Student: A glutamate sits amid the greasy side chains of one helix in this target, a YolD-like family protein from Halanaerobiaceae. How does the minibinder meet it?

The target: MLKDRGNKKWTGLMLTEHRKALRKIWEHRNDIDKPVLDEQQLERLDILIKEAIRDQFKVKMVYYDQRRLYELEGKVSIKGSSLYLDNKSLDKDNIIDLVLI

The starting binder: DNYFDLELLKRRDFTLESDGRKYPIDIRVYRRGDRLYVLINIRPEEGEPVSMLPSRNQPANYKALPFEFTFKGHILEIRDKKSGEVYTLDLNQ

Structure prediction before any mutation:
């Protein structure tokens, strides 16, 4: 068995860097690009957001954040110019889908 | 605030049954400027809620509902795909 273990400290460092690279690949394995909505879907979302605020509906929302999609629930509100789901500030451009519940 | 540009003209609430399951339906007609919008919200006893504008590009998942929604002018027709029953709603009344 050939040993390149004459450099064990270096071999251990390479193994550590290899594990970091594999972990990084695994951590991003489910990353996606932001979905692109057409004009009609954006209009639908605008109407649903406004109705949810008007009648204080609870909503189920698909939200894009940091290369992932999340399913969130709560009540939408506006404070000044900012949109919120409960106490979480939202970027309206990151809302992908919404239904009233 | 932007929600003042959306005027609610009419709201209808009713429940349809299909294959022993209840489908509460909430229909709202809005005006924004010179355009009308019909929003349909369906909250079935079992399954996921649906919020849709049938006159718009709708997700294919609406096909899982037992109903077809068709506009004929101001008349909304709702057809049960299984029974063939047709319900009509005059959106001007």
């Amino acid at each position: 068995m050939l040993k390149d273990r004459g450099n064990k400290k270096w071999t251990g460092l390479m193994l550590t860097e290899h594990r970091k690279a594999l972990r990084k690949i695994w951590e991003h394995r489910n990353d996606i690009d932001k979905p692109v909505l057409d004009e009609q879907q954006l209009e639908r979302l605008d109407i649903l957001i406004k109705e949810a605020i008007r009648d204080q509906f609870k909503v189920k929302m698909v939200y894009y954040d940091q290369r992932r999609l999340y399913e969130l629930e709560g009540k939408v509100s506006i404070k000044g110019s900012s949109l919120y789901l409960d106490n979480k500030s939202l970027d309206k451009d990151n809302i992908i889908d919404l239904v009233l519940i | 605030d932007n929600y003042f540009d959306l005027e609610l003209l009419k709201r209808r609430d009713f429940t349809l049954e299909s294959d022993g399951r209840k489908y509460p339906i909430d229909i709202r007609v809005y005006r924004r400027g010179d355009r009308l919008y019909v929003l349909i919200n369906i909250r079935p006893e079992e399954g996921e809620p649906v919020s849709m504008l049938p006159s718009r590009n709708q997700p294919a998942n609406y096909k899982a509902l037992p109903f077809e929604f068709t506009f004929k002018g101001h008349i909304l027709e709702i057809r049960d795909k299984k029974s063939g029953e047709v319900y009509t709603l005059d959106l001007n009344q």

Tutor: That is the target's Glu51, which makes a salt bridge with binder Arg28 and a hydrogen bond with binder Tyr30. Nearby, the binder's strands lie against the target's Ile47 and Leu48. Every structure and every gain, loss or tie here is a computational estimate, not a measurement.

Student: Take the starting binder as the reference. What about L6F with R28Y? Leu6 rests on the target's Ile47 and Lys50, and Arg28 pairs with its Glu51 and Asp55.

Tutor: The pair is predicted to impair binding, and no reliable pose emerges. Tyrosine cannot replace arginine's charge, and phenylalanine may crowd the helix. Either could be responsible.

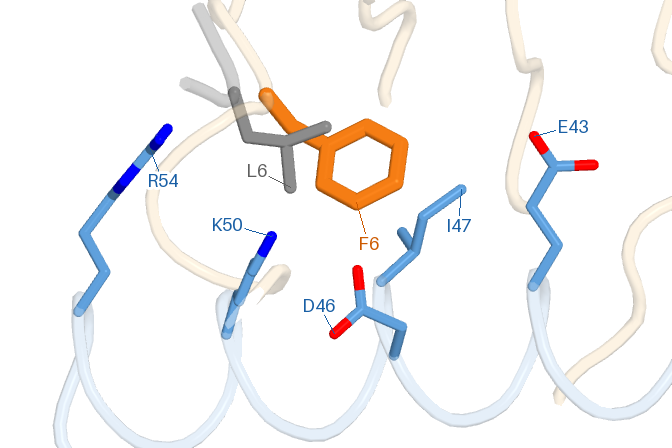
L6F, overlaid on the reference pose near target Ile47 and Lys50, with the old side chain gray, the new one orange and target residues blue. Dashes in these pictures mark polar contacts in a single prediction; a bond that most other predictions lack is treated as absent in the text.

Student: And N41F, L53E and N57Y? Asn41 touches the target's Leu100, Leu53 touches its Arg44, and Asn57 only grazes the region around its Gln40.

Tutor: Predicted binding is sharply reduced, with no trustworthy placement. Added bulk or a charge in place of leucine could be to blame.

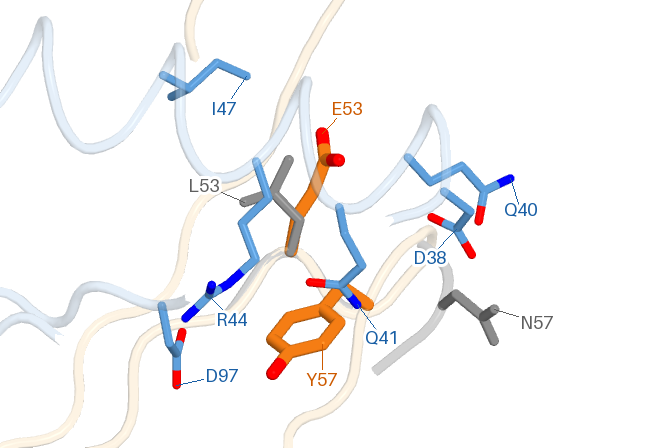
N57Y and L53E, overlaid on the reference pose near target Asp38, Gln40, Gln41 and Arg44.

Student: How do P54L and K63E fare? Neither binder residue has a lasting contact with the target.

Tutor: They are expected to help, and this variant becomes the reference. The pose shifts, and Leu54 meets the target's Trp10 and Gly12, while binder Leu36 and Val38 also reach Trp10. Glu63 makes no steady contact. A new hydrophobic cluster is a plausible reason, though neither replacement is tested alone.

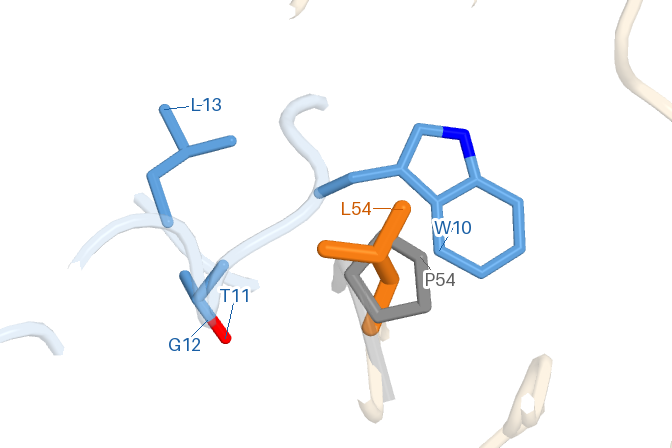
P54L beside target Trp10 and Gly12, with the old binder overlaid on the new pose.

Student: What of E85K with L91F? Glu85 now forms a salt bridge with the target's Lys9, and Leu91 has no stable partner.

Tutor: Predicted binding is essentially unchanged, so the reference stays. Neither new side chain holds on to the target, suggesting that the bridge to Lys9 is dispensable.

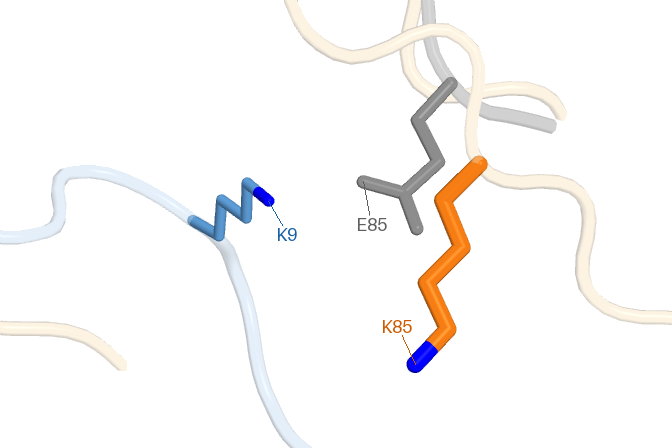
E85K beside target Lys9.

Student: Consider R28Q, L36K and L53K. Arg28 pairs with the target's Glu51 and Asp55, Leu36 touches its Trp10, and Leu53 lies on its Arg44 and Ile47.

Tutor: These are predicted to destabilize the complex severely, leaving no dependable pose. Arg28's charge disappears, and lysine at 53 would face a positive arginine. Both are plausible costs, as is charging position 36.

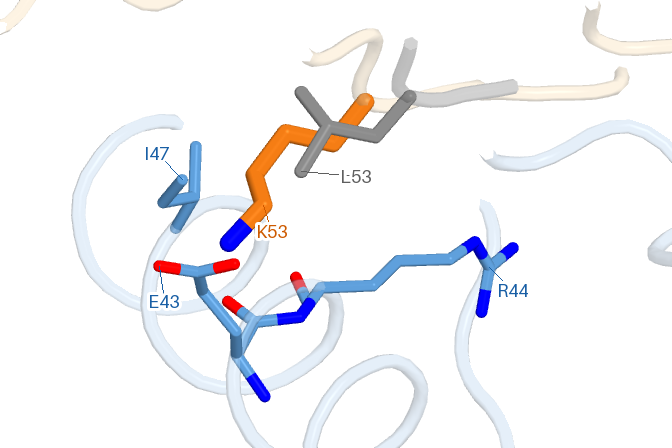
L53K, overlaid on the reference pose near target Glu43, Arg44 and Ile47.

Student: Suppose Leu53 changes through L53Y, together with R56W. Arg56 lies against the target's Lys8 and Trp10 and hydrogen-bonds to its Asn7 backbone.

Tutor: The calculation disfavors that. Tyr53 keeps leucine's partners and adds hydrogen bonds to the target's Glu43 and Gln40 backbone. Trp56 retains only Lys8, however, and binder Leu36 and Val38 leave Trp10. The gains apparently fail to offset the disruption.

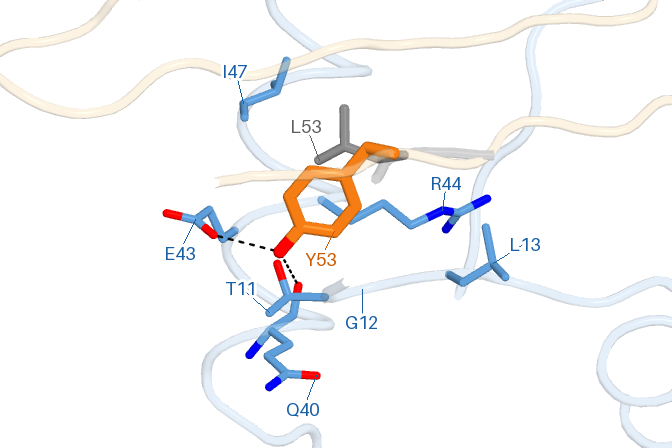
L53Y among target Thr11, Gln40, Glu43, Arg44 and Ile47.

Student: What happens with R35E, V38K and L54A? Arg35 brushes the target's Thr11, while Val38 and Leu54 both contact its Trp10.

Tutor: Predicted binding is reduced. The pose moves, and none of the new residues makes a steady contact. A charged lysine and a short alanine probably make a poor seat for the tryptophan ring.

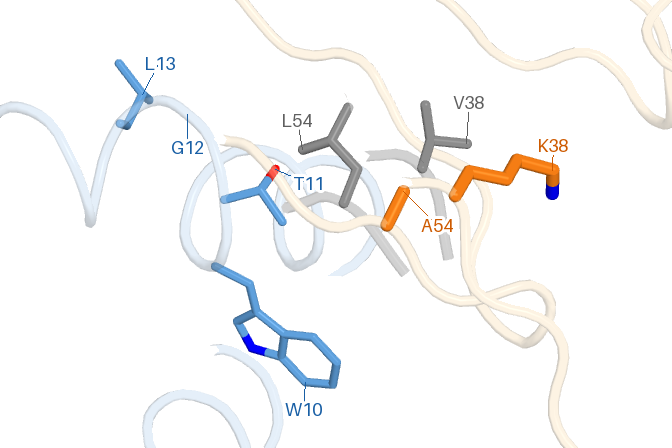
L54A and V38K near target Trp10 and Gly12.

Student: And R32H, S51A and R56K? Arg32 bridges to the target's Glu43 and Asp46, and Arg56 lies along its Asn7, Lys8 and Trp10. Ser51 nestles against its Leu48 and Val99, with hydrogen bonds to Arg44 and the Leu100 backbone.

Tutor: This set is expected to hurt greatly. The binder docks differently, with His32 at the target's Val62 and Glu71, Ala51 at its Asp33 and Val36, and Lys56 unengaged. Losing both the salt bridges and the serine hydroxyl may undermine the original site.

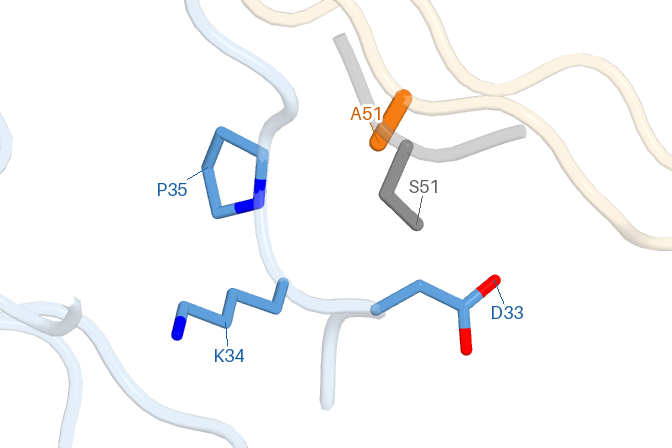
S51A near target Asp33, Lys34 and Pro35, with the old binder overlaid on the new pose.

Student: How about Y37E with L89V? Tyr37 covers the target's Ile47 and hydrogen-bonds to its Glu43. Leu89 has no regular contact.

Tutor: They are predicted to impair binding. Glu37 still touches Ile47 but brings a negative charge close to Glu43, so repulsion is a likely cause. Val89 only skims the target's Leu13.

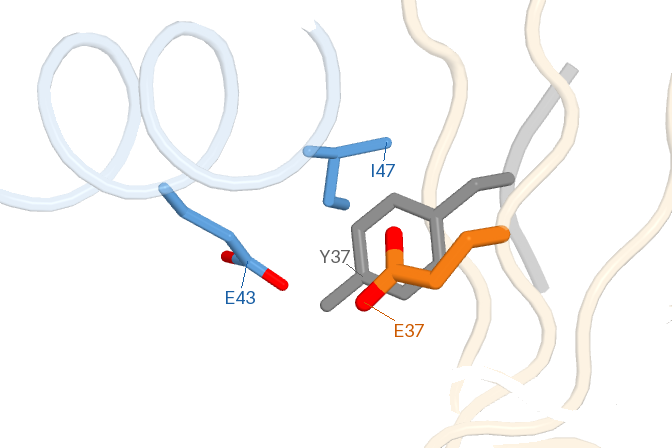
Y37E beside target Glu43 and Ile47.

Student: What about R32I and S51L, replacing the arginine at the target's Glu43 and Asp46 and the serine at its Leu48 and Val99?

Tutor: The calculation strongly disfavors them and finds no convincing pose. Isoleucine cannot form salt bridges, while leucine lacks a hydroxyl and may be too large for the serine's niche.

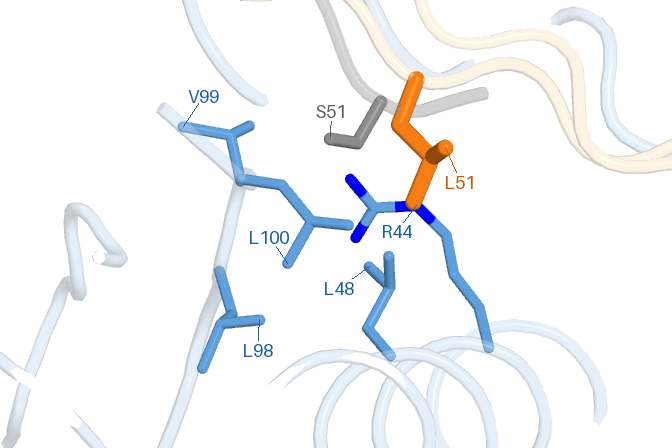
S51L, overlaid on the reference pose among target Arg44, Leu48, Val99 and Leu100.

Student: Take E48Q, S55K and Y87D. Glu48 pairs with the target's Arg19 and Arg23, Ser55 hydrogen-bonds to its Thr11, and Tyr87 lies on its Trp10 and Leu13.

Tutor: These are predicted to destabilize the complex. In a shifted pose, Gln48 hydrogen-bonds to the target's Lys60, Lys55 pairs with its Glu43, and Asp87 loses contact. Binder Arg32 gives up Glu43, so the new bridge may be merely an exchange, with packing around Trp10 lost as well.

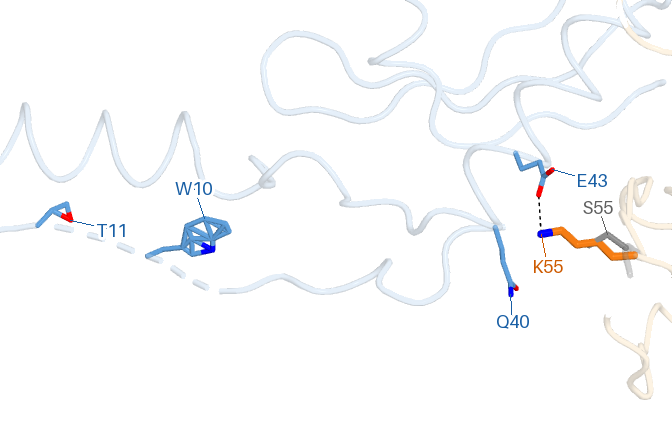
S55K near target Trp10, Thr11 and Glu43.

Student: And L39F with L54M? Leu39 sits against the target's Leu48 and Glu51, and Leu54 against its Trp10 and Gly12.

Tutor: Predicted binding is greatly reduced, and the binder cannot be placed with confidence. Both replacements are hydrophobic, so shape is the likelier problem, perhaps a ring too bulky for the space beside Leu48.

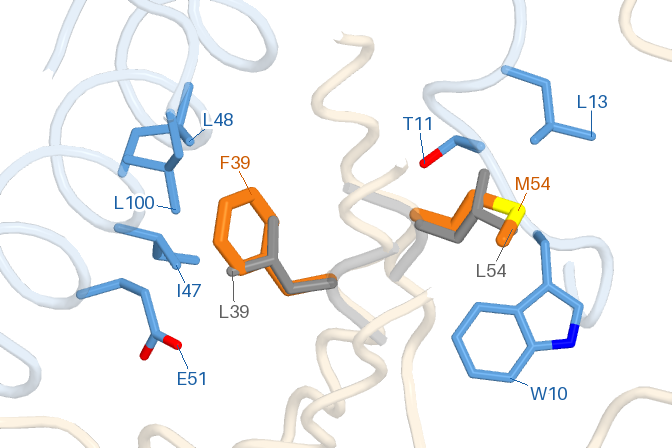
L39F and L54M near target Trp10, Leu48 and Glu51.

Student: What about Y37K and Y87E? Those are the tyrosines at the target's Glu43 and Ile47, and at its Trp10 and Leu13.

Tutor: The calculation is about neutral, and the reference stands. Lys37 lies on Ile47 and forms a salt bridge with Glu43, while Glu87 still touches Trp10. Set beside Y37E, this suggests that position 37 needs a partner for the target's acid more than it needs a ring.

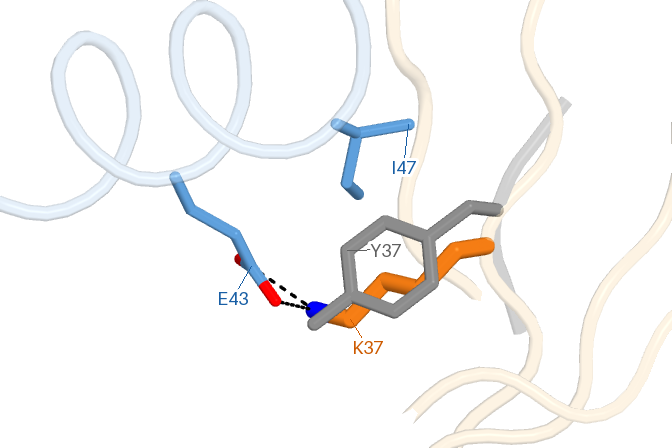
Y37K beside target Glu43 and Ile47.

Student: What if Y30F and Y87F remove hydroxyls? Tyr30 hydrogen-bonds to the target's Glu51, and Tyr87 to its Trp10 backbone.

Tutor: Predicted binding stays about level, so neither is kept. Phe30 rests on the target's Ile47 and Glu51, and Phe87 on its Trp10. Neither hydrogen bond seems essential.

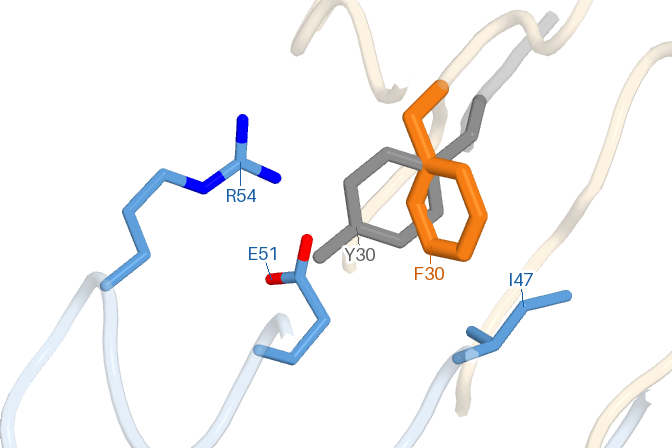
Y30F near target Ile47, Glu51 and Arg54.

Student: How do Y3M, S51T and F67L do? Tyr3 touches the target's Lys50, Ser51 occupies the niche by its Leu48 and Val99, and Phe67 touches its Trp10.

Tutor: They are expected to hurt. Thr51 and Leu67 preserve the old contacts, and Met3 adds the target's Ile53 and Arg54. Binder Arg43 and Pro49 lose some packing around the target's last strand, perhaps displaced by threonine's extra methyl, but the contacts give no clear explanation.

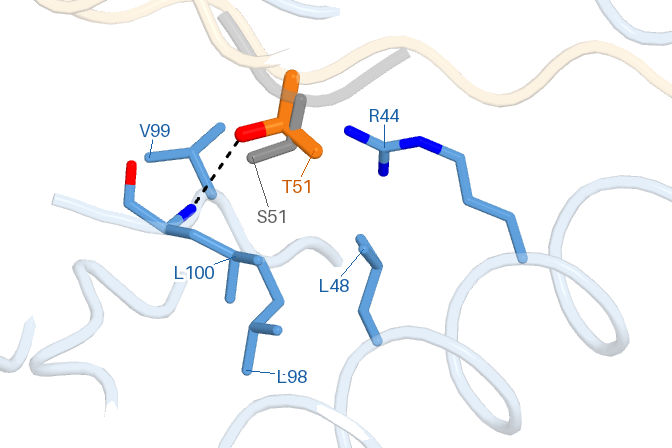
S51T among target Arg44, Leu48, Val99 and Leu100.

Student: And R56K with D80S? Arg56 spans the target's Asn7, Lys8 and Trp10, and Asp80 hydrogen-bonds to that tryptophan.

Tutor: The pair is disfavored by the calculation. Lys56 keeps only Trp10, and Ser80 loses contact. Lysine preserves the charge, so the cost may lie in arginine's broader hydrogen-bonding tip, or in losing the aspartate.

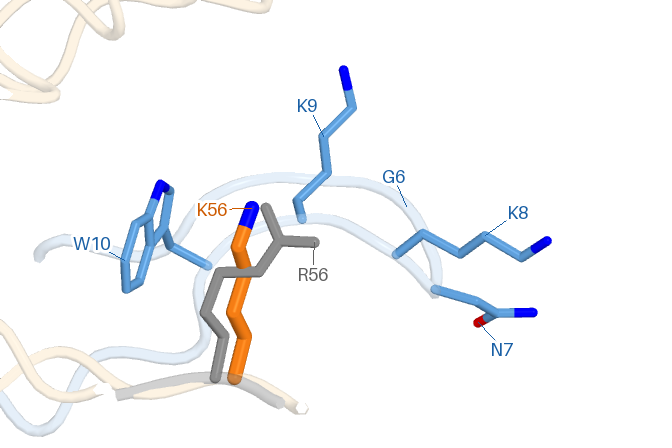
R56K near target Asn7, Lys8 and Trp10.

Student: What about Y30L and S55P? Tyr30 hydrogen-bonds to the target's Glu51, and Ser55 to its Thr11 through both side chain and backbone.

Tutor: They are predicted to improve binding, making this variant the reference. Leu30 lies against Glu51, and Pro55 has no steady contact. The pose shifts: binder Arg35 takes over the target's Glu43 from Arg32, and binder Leu36 and Val38 leave Trp10. Leucine may fit better, or proline may stiffen the loop, but the contacts alone do not account for the gain.

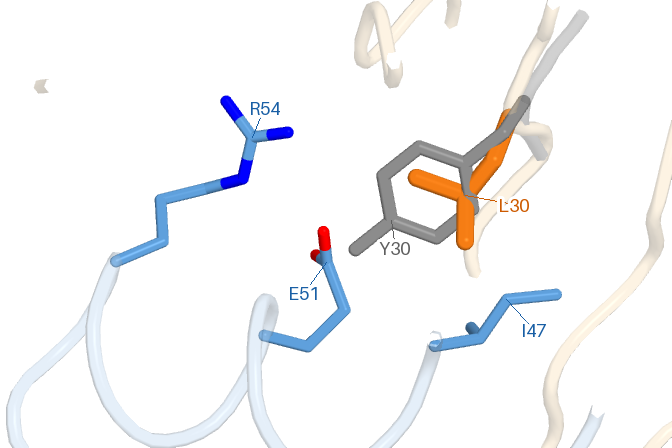
Y30L near target Ile47, Glu51 and Arg54.

Student: And P59S, E85K and N92S? None of those binder positions steadily touches the target in this reference.

Tutor: Predicted binding is improved, and all three are carried forward. The new residues make no lasting contacts either, so the interface offers no explanation. E85K also appeared in a neutral variant, and cannot be credited alone.

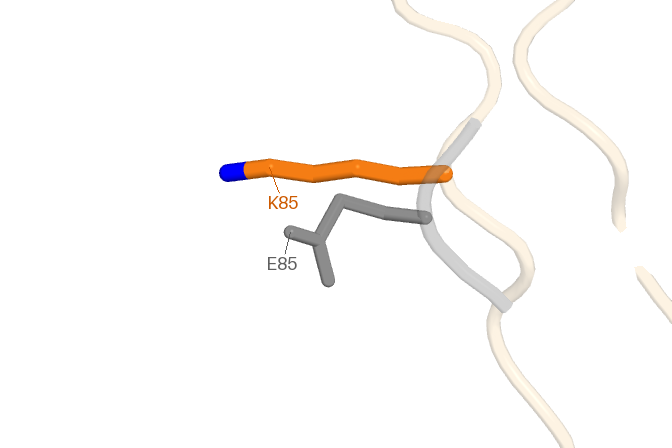
E85K, with no target residue near enough to draw.

Student: Which design is best overall?

Tutor: That last variant, carrying Y30L, P54L, S55P, P59S, K63E, E85K and N92S. It is predicted to bind far better than the starting binder, with a confidently modelled interface.

Its sequence: DNYFDLELLKRRDFTLESDGRKYPIDIRVLRRGDRLYVLINIRPEEGEPVSMLLPRNQSANYEALPFEFTFKGHILEIRDKKSGKVYTLDLSQ

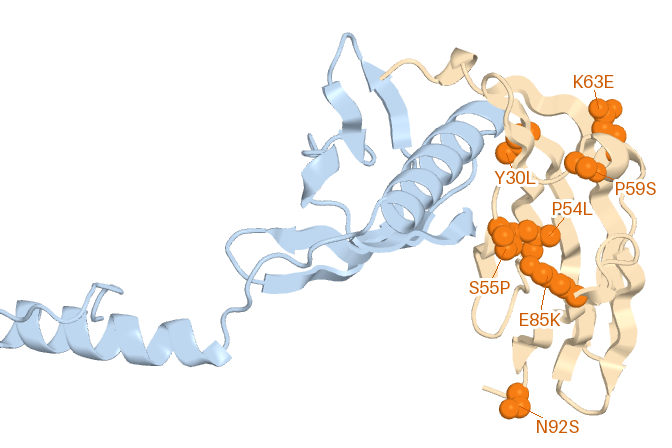
The final complex, with the target pale blue, the binder pale orange and side chains that differ from the start as orange spheres.

Student: So what does this target want from a binder?

Tutor: The predictions favor compact hydrophobic side chains along its helix, bordered by complementary charges. Binder leucines at 6, 30, 39 and 53 cover the target's Arg44, Ile47, Leu48 and Glu51. Binder Arg28 pairs with the target's Glu51 and Asp55, Arg32 with its Asp46, and Arg56 with its Glu43. Position 37 suits tyrosine, or apparently lysine, facing that same Glu43. A small hydroxyl-bearing serine at 51 reaches the target's Leu100 backbone, while binder Arg43 and Pro49 cover the end of that strand. Contacts with the target's Trp10 come and go, and are absent from the final interface.

The predictions argue against an acid at binder position 37, either charge at 53, aromatic bulk at 6, 39 or 53, and replacing Ser51 or the arginines at 28, 32 and 56. Since replacements always came in groups, each of these warnings is an inference.